# Mutating an antibody Fv against Archease

The antibody covers a stretch of beta strands and the neighbouring helices on Archease from Synergistales, a surface that mixes hydrophobic side chains, exposed backbone and charges of both signs. All structures and binding outcomes here are computational estimates, and none has been measured.

Target sequence, possibly one domain of the protein: MSWKIIDHEADSGFEAHGDTLDELFTESAAAFLFLCSGKSMASLQEEGLGTEFISLKATDLEELVVSWLNEILFLAETRLFFFVPSVVKVRTSPLSLYAEGLAAPCGTGALPVKAATYSGLAVQNVPAPYLRMIVDM

Starting Fv: VH: EVQLQESGPSLVKPSQTLSLTCSVTGDVKKINLWNWIRKFPGNKLEYMGYISKRGYTNYSPSLKSRISITRDTSKNQHYLQLNSVTSEDTATYYCASLILGYQTMEIYWGQGTTLTVSS VL: DIVMTQSHKFMSTSVGHRVSITCKASQDISPGLAWYQQKPGQSPKLLIYWASNRYTGVPDRFTGSGSGTDFTLTISNVQSEDLADYFCQQRYGDVVTFGGGTKLEIK

In silico complex, binder last:
């Protein structure tokens, strides 16, 4: 499992890899949080105040990953914390995601990320879990 | 792994303050939340509250006016205070540590200590 | 507060049998449900988290199921050492709450 930042003109994006969809979605959140905060997931975890849950349903993997990252962004914008995932479970019948994590405080300033989008989006489970996305900055 | 041990008095008089200590050993730096739970003589469990790594506390509403949870990070200890106790506070008190890691959730419990509130 | 109800305070079974312990939440808490076992003289031990995930080291005869408001812990091939109190717990709301417990007796 891993992630890295990629550049695309005025915006940035990321690639992520996992051994499972659970790990892939965890790595995608780590990359996205880094774009939002400039901090590693380990650093954000040290700032955690209490536990939070996210639960989502989707019709396909593309919708699930976009919804996942936009929910993280939504919490940062409206509840002023970064959701730092610890356990992420992706189920395929029906396609859904459950996550538990810590709420790390975020500042009240505007975030550099505007949205997770379908732009440049590639997500797959086979032959190996992989995700690439261009994030609206 | 984490090991926890509760300590404190076994008897407290009504209207006094209950004070308990939880001593923690092992992978202490991994702990995210330090919790207190109690079990009443009628076999009922009640979650009392927690303190986080950064000192944020969250208490059960029924106890909020009387409870305090604090930490001493230099001693790897955390403490429970419950003010103005009555016989209804007689219970076995447990401390527990929650560790949230990469795709892991771990919880470790102390052995429990029985505290009686009686004249 | 989210109320967790275990309708049976006591259940009795025999070694080798199957037993199901139920828990009902006052609102949808999926998947934030855990099951604990507490044997006499011991501290609680986590069995199941996120409704159906078996905790490390828990025998596969323990299974969790259910979603929404209705949850079940099933113990197949019951063993004599399964004599214990069983509690459900929710962590979905702001305040963690437990069910009233179910004592399993082995005859």
């Amino acid at each position: 499992m891993s992630w890295k930042i990629i550049d695309h003109e005025a915006d940035s994006g990321f690639e992520a890899h996992g051994d499972t969809l659970d790990e892939l979605f965890t790595e995608s959140a780590a990359a996205f949080l880094f774009l939002c905060s400039g901090k590693s997931m380990a650093s954000l975890q040290e700032e955690g105040l209490g536990t939070e849950f996210i639960s989502l349903k989707a019709t396909d993997l593309e919708e699930l990953v976009v919804s996942w990252l936009n929910e993280i962004l939504f919490l940062a914008e409206t509840r002023l914390f970064f959701f730092v995932p610890s356990v992420v479970k992706v189920r395929t019948s029906p396609l859904s995601l459950y996550a538990e994590g810590l709420a790390a405080p975020c500042g009240t300033g505007a975030l550099p990320v505007k949205a997770a989008t379908y732009s440049g989006l590639a997500v797959q489970n086979v032959p190996a879990p992989y995700l690439r996305m261009i994030v609206d900055m | 792994e984490v090991q926890l041990q509760e300590s404190g008095p076994s008897l407290v008089k009504p209207s006094q303050t209950l004070s308990l200590t939880c001593s923690v050993t092992g992978d202490v730096k991994k702990i995210n939340l330090w919790n207190w739970i109690r079990k009443f003589p009628g076999n009922k469990l009640e979650y009392m509250g927690y303190i986080s790594k950064r000192g944020y506390t969250n208490y059960s509403p029924s106890l909020k006016s009387r409870i305090s949870i604090t930490r001493d990070t230099s001693k790897n200890q955390h403490y429970l205070q419950l003010n103005s106790v009555t016989s209804e506070d007689t219970a076995t008190y447990y401390c527990a540590s929650l560790i949230l890691g990469y795709q892991t959730m771990e919880i470790y419990w102390g052995q429990g200590t029985t505290l009686t509130v009686s004249s | 507060d989210i109320v967790m109800t275990q309708s049976h305070k006591f259940m009795s079974t025999s070694v080798g049998h199957r037993v199901s312990i139920t828990c009902k939440a006052s609102q949808d808490i999926s998947p934030g449900l855990a099951w604990y076992q507490q044997k006499p003289g011991q501290s609680p031990k986590l069995l199941i988290y996120w409704a159906s995930n078996r905790y490390t080291g828990v025998p596969d005869r323990f299974t969790g199921s259910g979603s929404g408001t209705d949850f079940t812990l099933t113990i197949s091939n019951v063993q004599s050492e399964d004599l214990a109190d069983y509690f459900c717990q929710q962590r979905y709301g702001d305040v963690v709450t437990f069910g009233g417990g179910t004592k399993l007796e082995i005859k």

H: and L: mark the antibody's heavy and light chains, and unprefixed residues belong to the target. Numbering is sequential along each chain. Each mutant is made from, and compared with, the best design so far, called the incumbent.

## H: R to H at position 54

This mutant shows reduced predicted binding. In CDR-H2, H:R54 hydrogen-bonds to the backbone of E46 and rests against E47. Histidine keeps both contacts and adds L49, but H:Y102 loses M41 and L:S52 loses R91. Those distant losses may matter, as may giving up a positive charge beside glutamates.

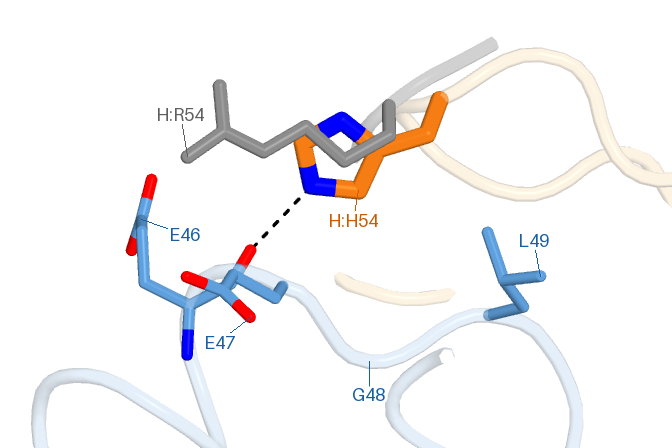
H: R to H at position 54 near E46, E47 and L49, with the old side chain gray, the new one orange and target residues blue. Dashes in these pictures mark polar contacts in a single prediction; the description keeps to bonds found in a majority of the models.

## H: Y to D at position 50 and L: S to I at position 30

The predicted call on this pair is weaker binding. L:I30 settles against S55 and Y98, which serine only grazes. However, H:D50 gives up the tyrosine's contact with G50, and hydrogen bonds to Q45 and R91 disappear elsewhere. Losing the ring plausibly outweighs the added packing, although neither mutation is tested alone.

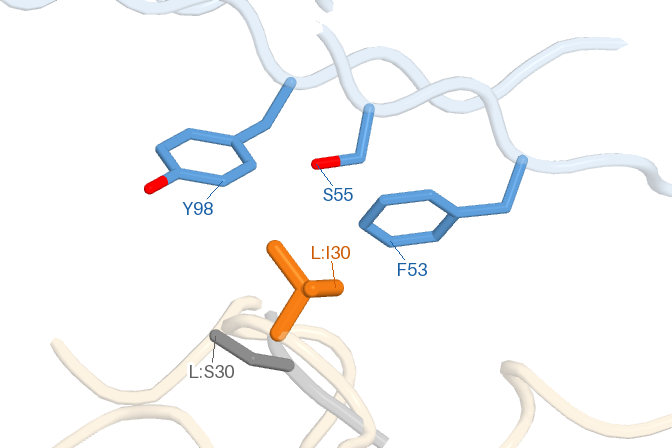
L: S to I at position 30, with F53, S55 and Y98.

## L: N to R at position 53

Predicted affinity falls far below the incumbent's. L:N53, in CDR-L2, lies at the fringe of K89 and R91. The mutant cannot be placed reliably on the target, so its contacts are unknown, but repulsion between arginine and these positive neighbours is a likely cause.

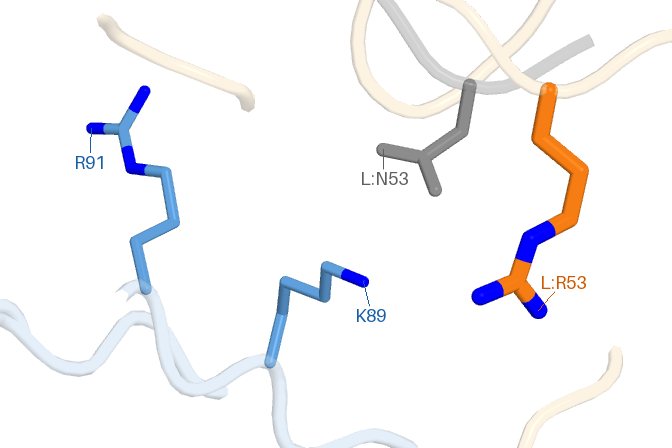
L: N to R at position 53, with K89 and R91.

## H: G to V at position 101 and L: N to R at position 53

This mutant shows greatly reduced predicted binding, again with no dependable placement. The backbone of H:G101, in CDR-H3, hydrogen-bonds to S86, and valine could crowd that approach. Since L:R53 is very damaging alone, the result says little about valine.

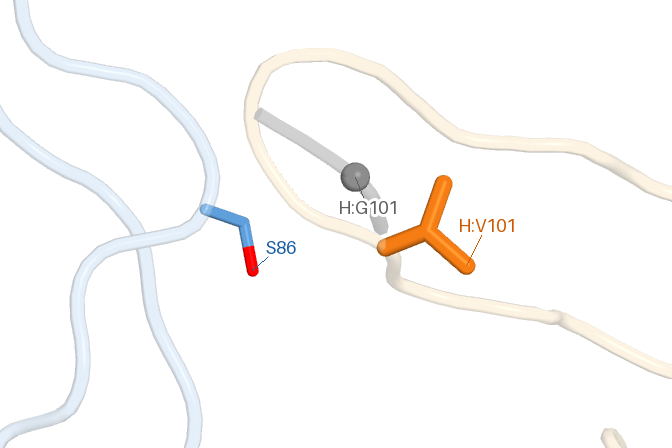
H: G to V at position 101, with S86.

## H: R to N at position 54 and H: L to Q at position 100

The prediction here is much weaker binding. In the incumbent, H:R54 meets E46 and E47, while H:L100 lies against S86 and L102 and bonds through its backbone to Q45. The mutant's binding mode is unresolved. Removing a charge near glutamates or a hydrophobic side chain near L102 could each be costly.

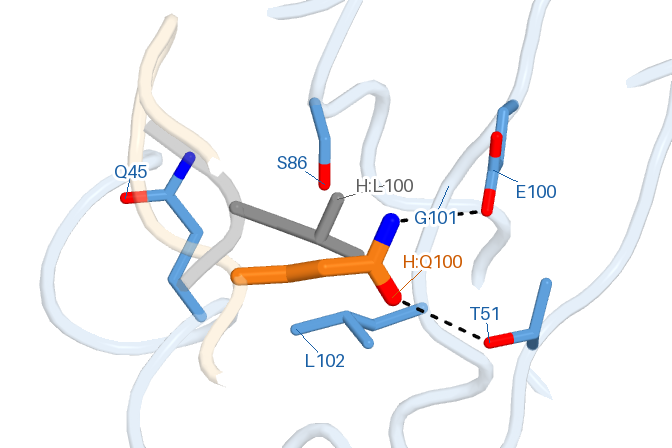
H: L to Q at position 100, with Q45, T51, S86, E100 and L102.

## H: L to I at position 100 and L: R to D at position 91

Expected affinity declines steeply from the incumbent's, and no trustworthy complex emerges. L:R91, in CDR-L3, forms a salt bridge with E100, so aspartate would turn attraction into repulsion. That seems the likelier culprit, though isoleucine's branching near the backbone might also disturb CDR-H3.

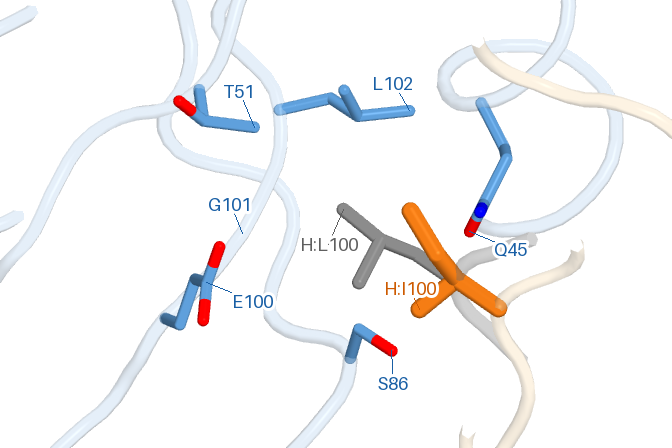
H: L to I at position 100, laid onto the earlier design's pose, with Q45, S86 and L102.

## L: P to T at position 31 and L: S to R at position 52

This mutant shows lower modelled binding. L:T31 preserves proline's contact with Y98, and L:S30 gains a hydrogen bond to S55. But where L:S52 hydrogen-bonds to R91, L:R52 brings a like charge close to it, which probably accounts for the decline.

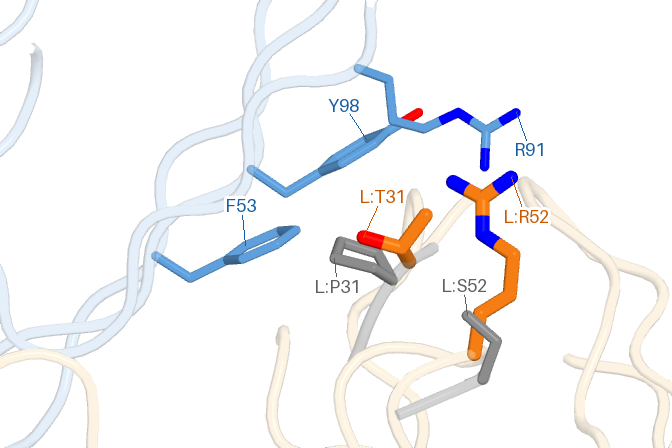
L: P to T at position 31 and L: S to R at position 52, with F53, R91 and Y98.

## H: S to F at position 52

The predicted call is a large loss of binding. The small H:S52 sits against L49. With phenylalanine the antibody finds no convincing position, suggesting that there is too little room for a ring.

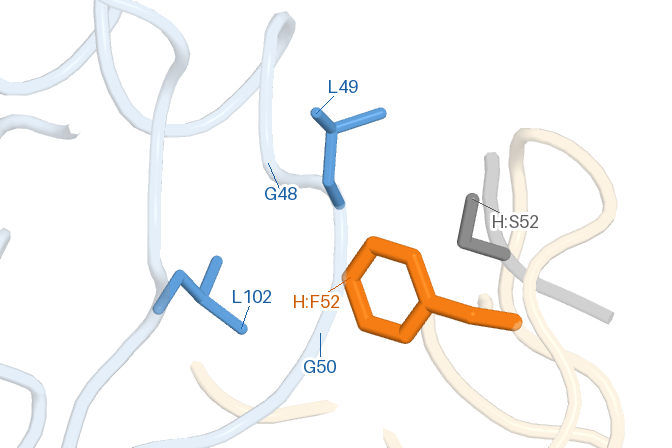
H: S to F at position 52, with G48, L49, G50 and L102.

## H: L to F at position 100

Predicted affinity stays about level with the incumbent's. Phenylalanine keeps leucine's contacts with Q45, S86 and L102 and extends to T51, E100 and G101, while H:Y50 picks up L49. A ring appears to fit here, yet the wider contact brings no clear benefit, so the incumbent stays.

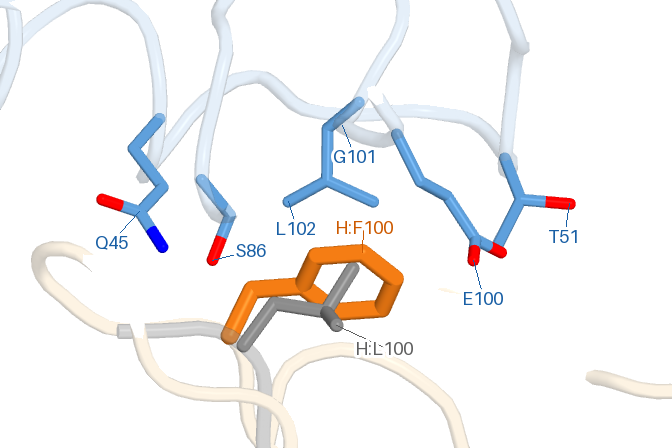
H: L to F at position 100, with T51, S86, E100, G101 and L102.

## H: K to E at position 53 and L: S to G at position 52

This mutant shows sharply reduced predicted binding. The salt bridge from H:K53 to E46 and the hydrogen bond from L:S52 to R91 both vanish, and neither replacement holds the target. CDR-H3 also loosens, losing contacts with E27, M41 and V88. A glutamate facing E46 is a plausible cause, but the glycine may contribute.

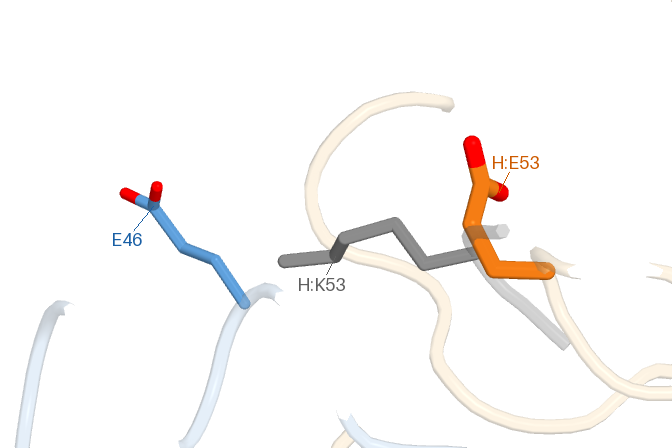
H: K to E at position 53, with E46.

## H: T to V at position 104 and L: R to K at position 91

The prediction for this pair is essentially unchanged binding. H:V104 keeps the hydrogen bond to S86, which comes from the backbone, and L:K91 keeps the salt bridge with E100. Each mutation preserves the chemistry its position uses, and the incumbent remains.

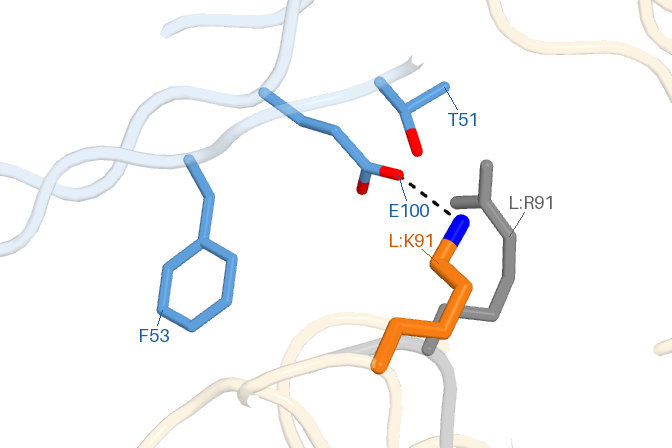
L: R to K at position 91, with T51, F53 and E100.

## H: S to A at position 52 and L: G to S at position 93

Predicted affinity improves on the incumbent's, and both mutations carry forward. H:A52 touches L49 as serine does, and L:S93 brushes F53 where glycine has no lasting contact. Nearby, H:Y50 gains a hydrogen bond to the backbone of T51, while H:K53 loses its salt bridge. These mixed shifts do not clearly explain the gain.

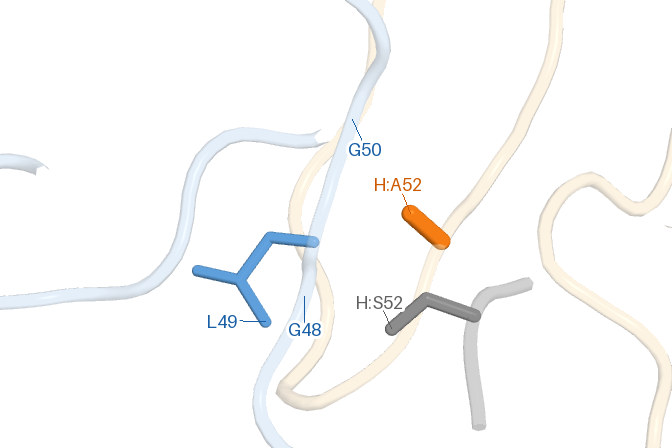
H: S to A at position 52, with G48, L49 and G50.

## H: L to Y at position 100

This mutant shows improved predicted binding and becomes the incumbent. Tyrosine retains leucine's contacts with Q45 and L102, spreads across T51, S86 and E100, and hydrogen-bonds to T51 and E100. Phenylalanine covers similar ground without a gain, albeit in an earlier background, so the hydroxyl probably makes the difference.

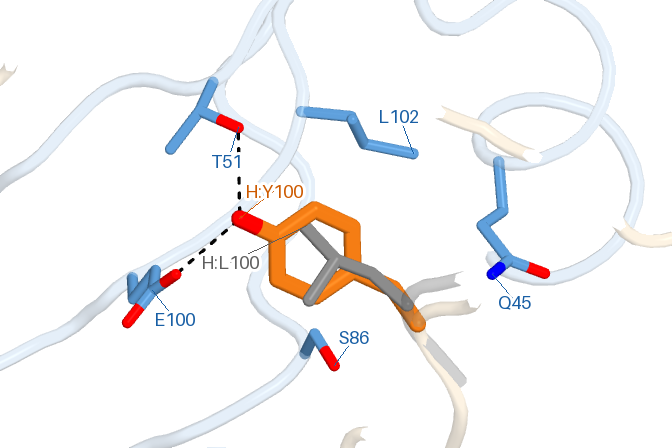
H: L to Y at position 100, with Q45, T51, S86, E100 and L102.

## L: N to D at position 53 and L: Y to F at position 92

The predicted call is stronger binding, and both mutations are kept. L:D53 turns asparagine's glancing contact with K89 into a salt bridge. L:F92 stays against S55 and also reaches Y98. Either could supply the gain, though a benefit from aspartate fits the poor showing of arginine at the same position.

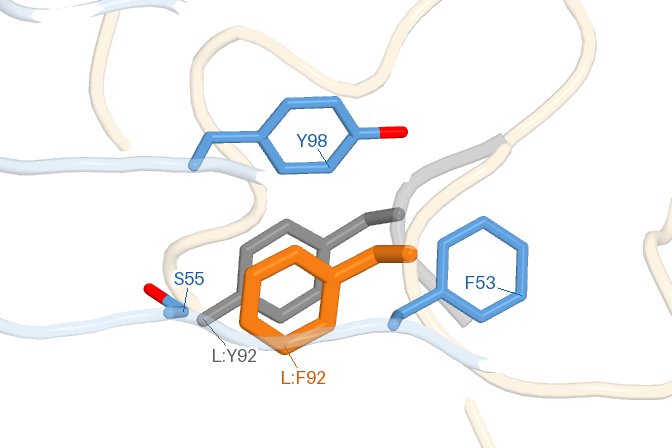
L: Y to F at position 92, with F53, S55 and Y98.

## H: A to S at position 52

Expected affinity hardly departs from the incumbent's, so alanine stays. Restored serine touches L49 and hydrogen-bonds to its backbone, while H:K53 loses its bond to the backbone of E46. Either small residue seems to serve, which hints that the earlier paired gain owes more to L:S93, although the background has since changed.

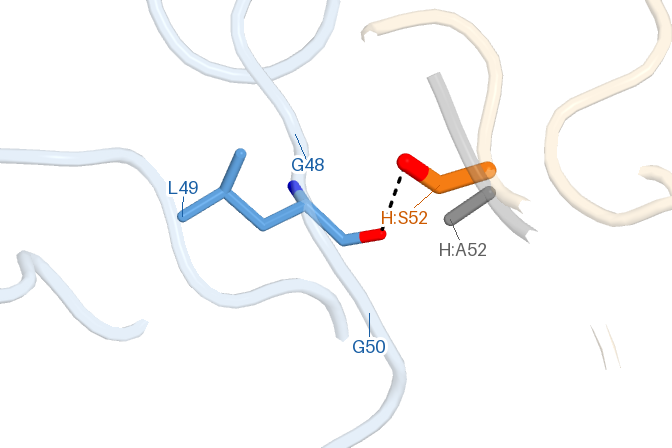
H: A to S at position 52, with G48, L49 and G50.

## H: Y to W at position 100

This mutant shows far weaker predicted binding. Tryptophan still lies against T51, S86, E100 and L102, but lacks tyrosine's hydrogen bonds to T51 and E100. H:G101 and H:T104 also lose their backbone bonds to S86, suggesting that the larger ring displaces the loop.

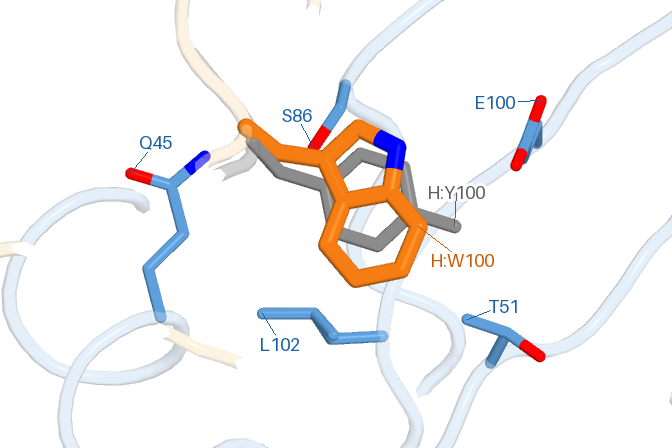
H: Y to W at position 100, with T51, S86, E100 and L102.

## The resulting design

The best design carries H:A52, H:Y100, L:D53, L:F92 and L:S93. It is predicted to bind far better than the starting Fv, through a confidently modelled interface.

Final Fv: VH: EVQLQESGPSLVKPSQTLSLTCSVTGDVKKINLWNWIRKFPGNKLEYMGYIAKRGYTNYSPSLKSRISITRDTSKNQHYLQLNSVTSEDTATYYCASLIYGYQTMEIYWGQGTTLTVSS VL: DIVMTQSHKFMSTSVGHRVSITCKASQDISPGLAWYQQKPGQSPKLLIYWASDRYTGVPDRFTGSGSGTDFTLTISNVQSEDLADYFCQQRFSDVVTFGGGTKLEIK

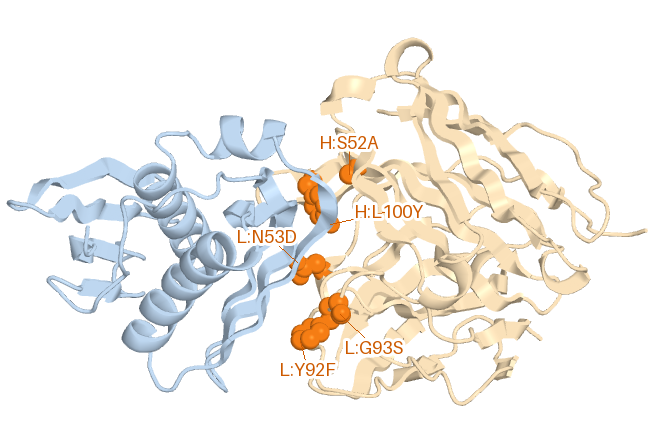
The whole final complex, with the target pale blue, the binder pale orange and side chains that differ from the start as orange spheres.

## What this target wants from a binder

The predictions favor a CDR-H3 held close to the strand at S86 by backbone hydrogen bonds from H:G101, H:Q103 and H:T104. H:Y100 suits the adjoining site, apparently because it combines a ring against L102 with a hydroxyl for T51 and E100. H:Y102 against the helices and L:W50 across V87, K89 and Y98 provide further aromatic contact, though neither is varied here.

Around this core, the predictions favor complementary charges: H:K53 by E46, arginine or lysine at L:91 by E100, and L:D53 by K89. They also favor a small residue at H:52, and the best design keeps H:Y50 against G50, H:R54 by L49, and L:F92 by S55 and Y98 with L:S93 next to it.

They argue against arginine in CDR-L2 near K89 and R91, acidic residues facing E46 or E100, and oversized rings such as phenylalanine at H:52 or tryptophan at H:100. The evidence on acidic residues is less direct, since it comes only from paired mutations.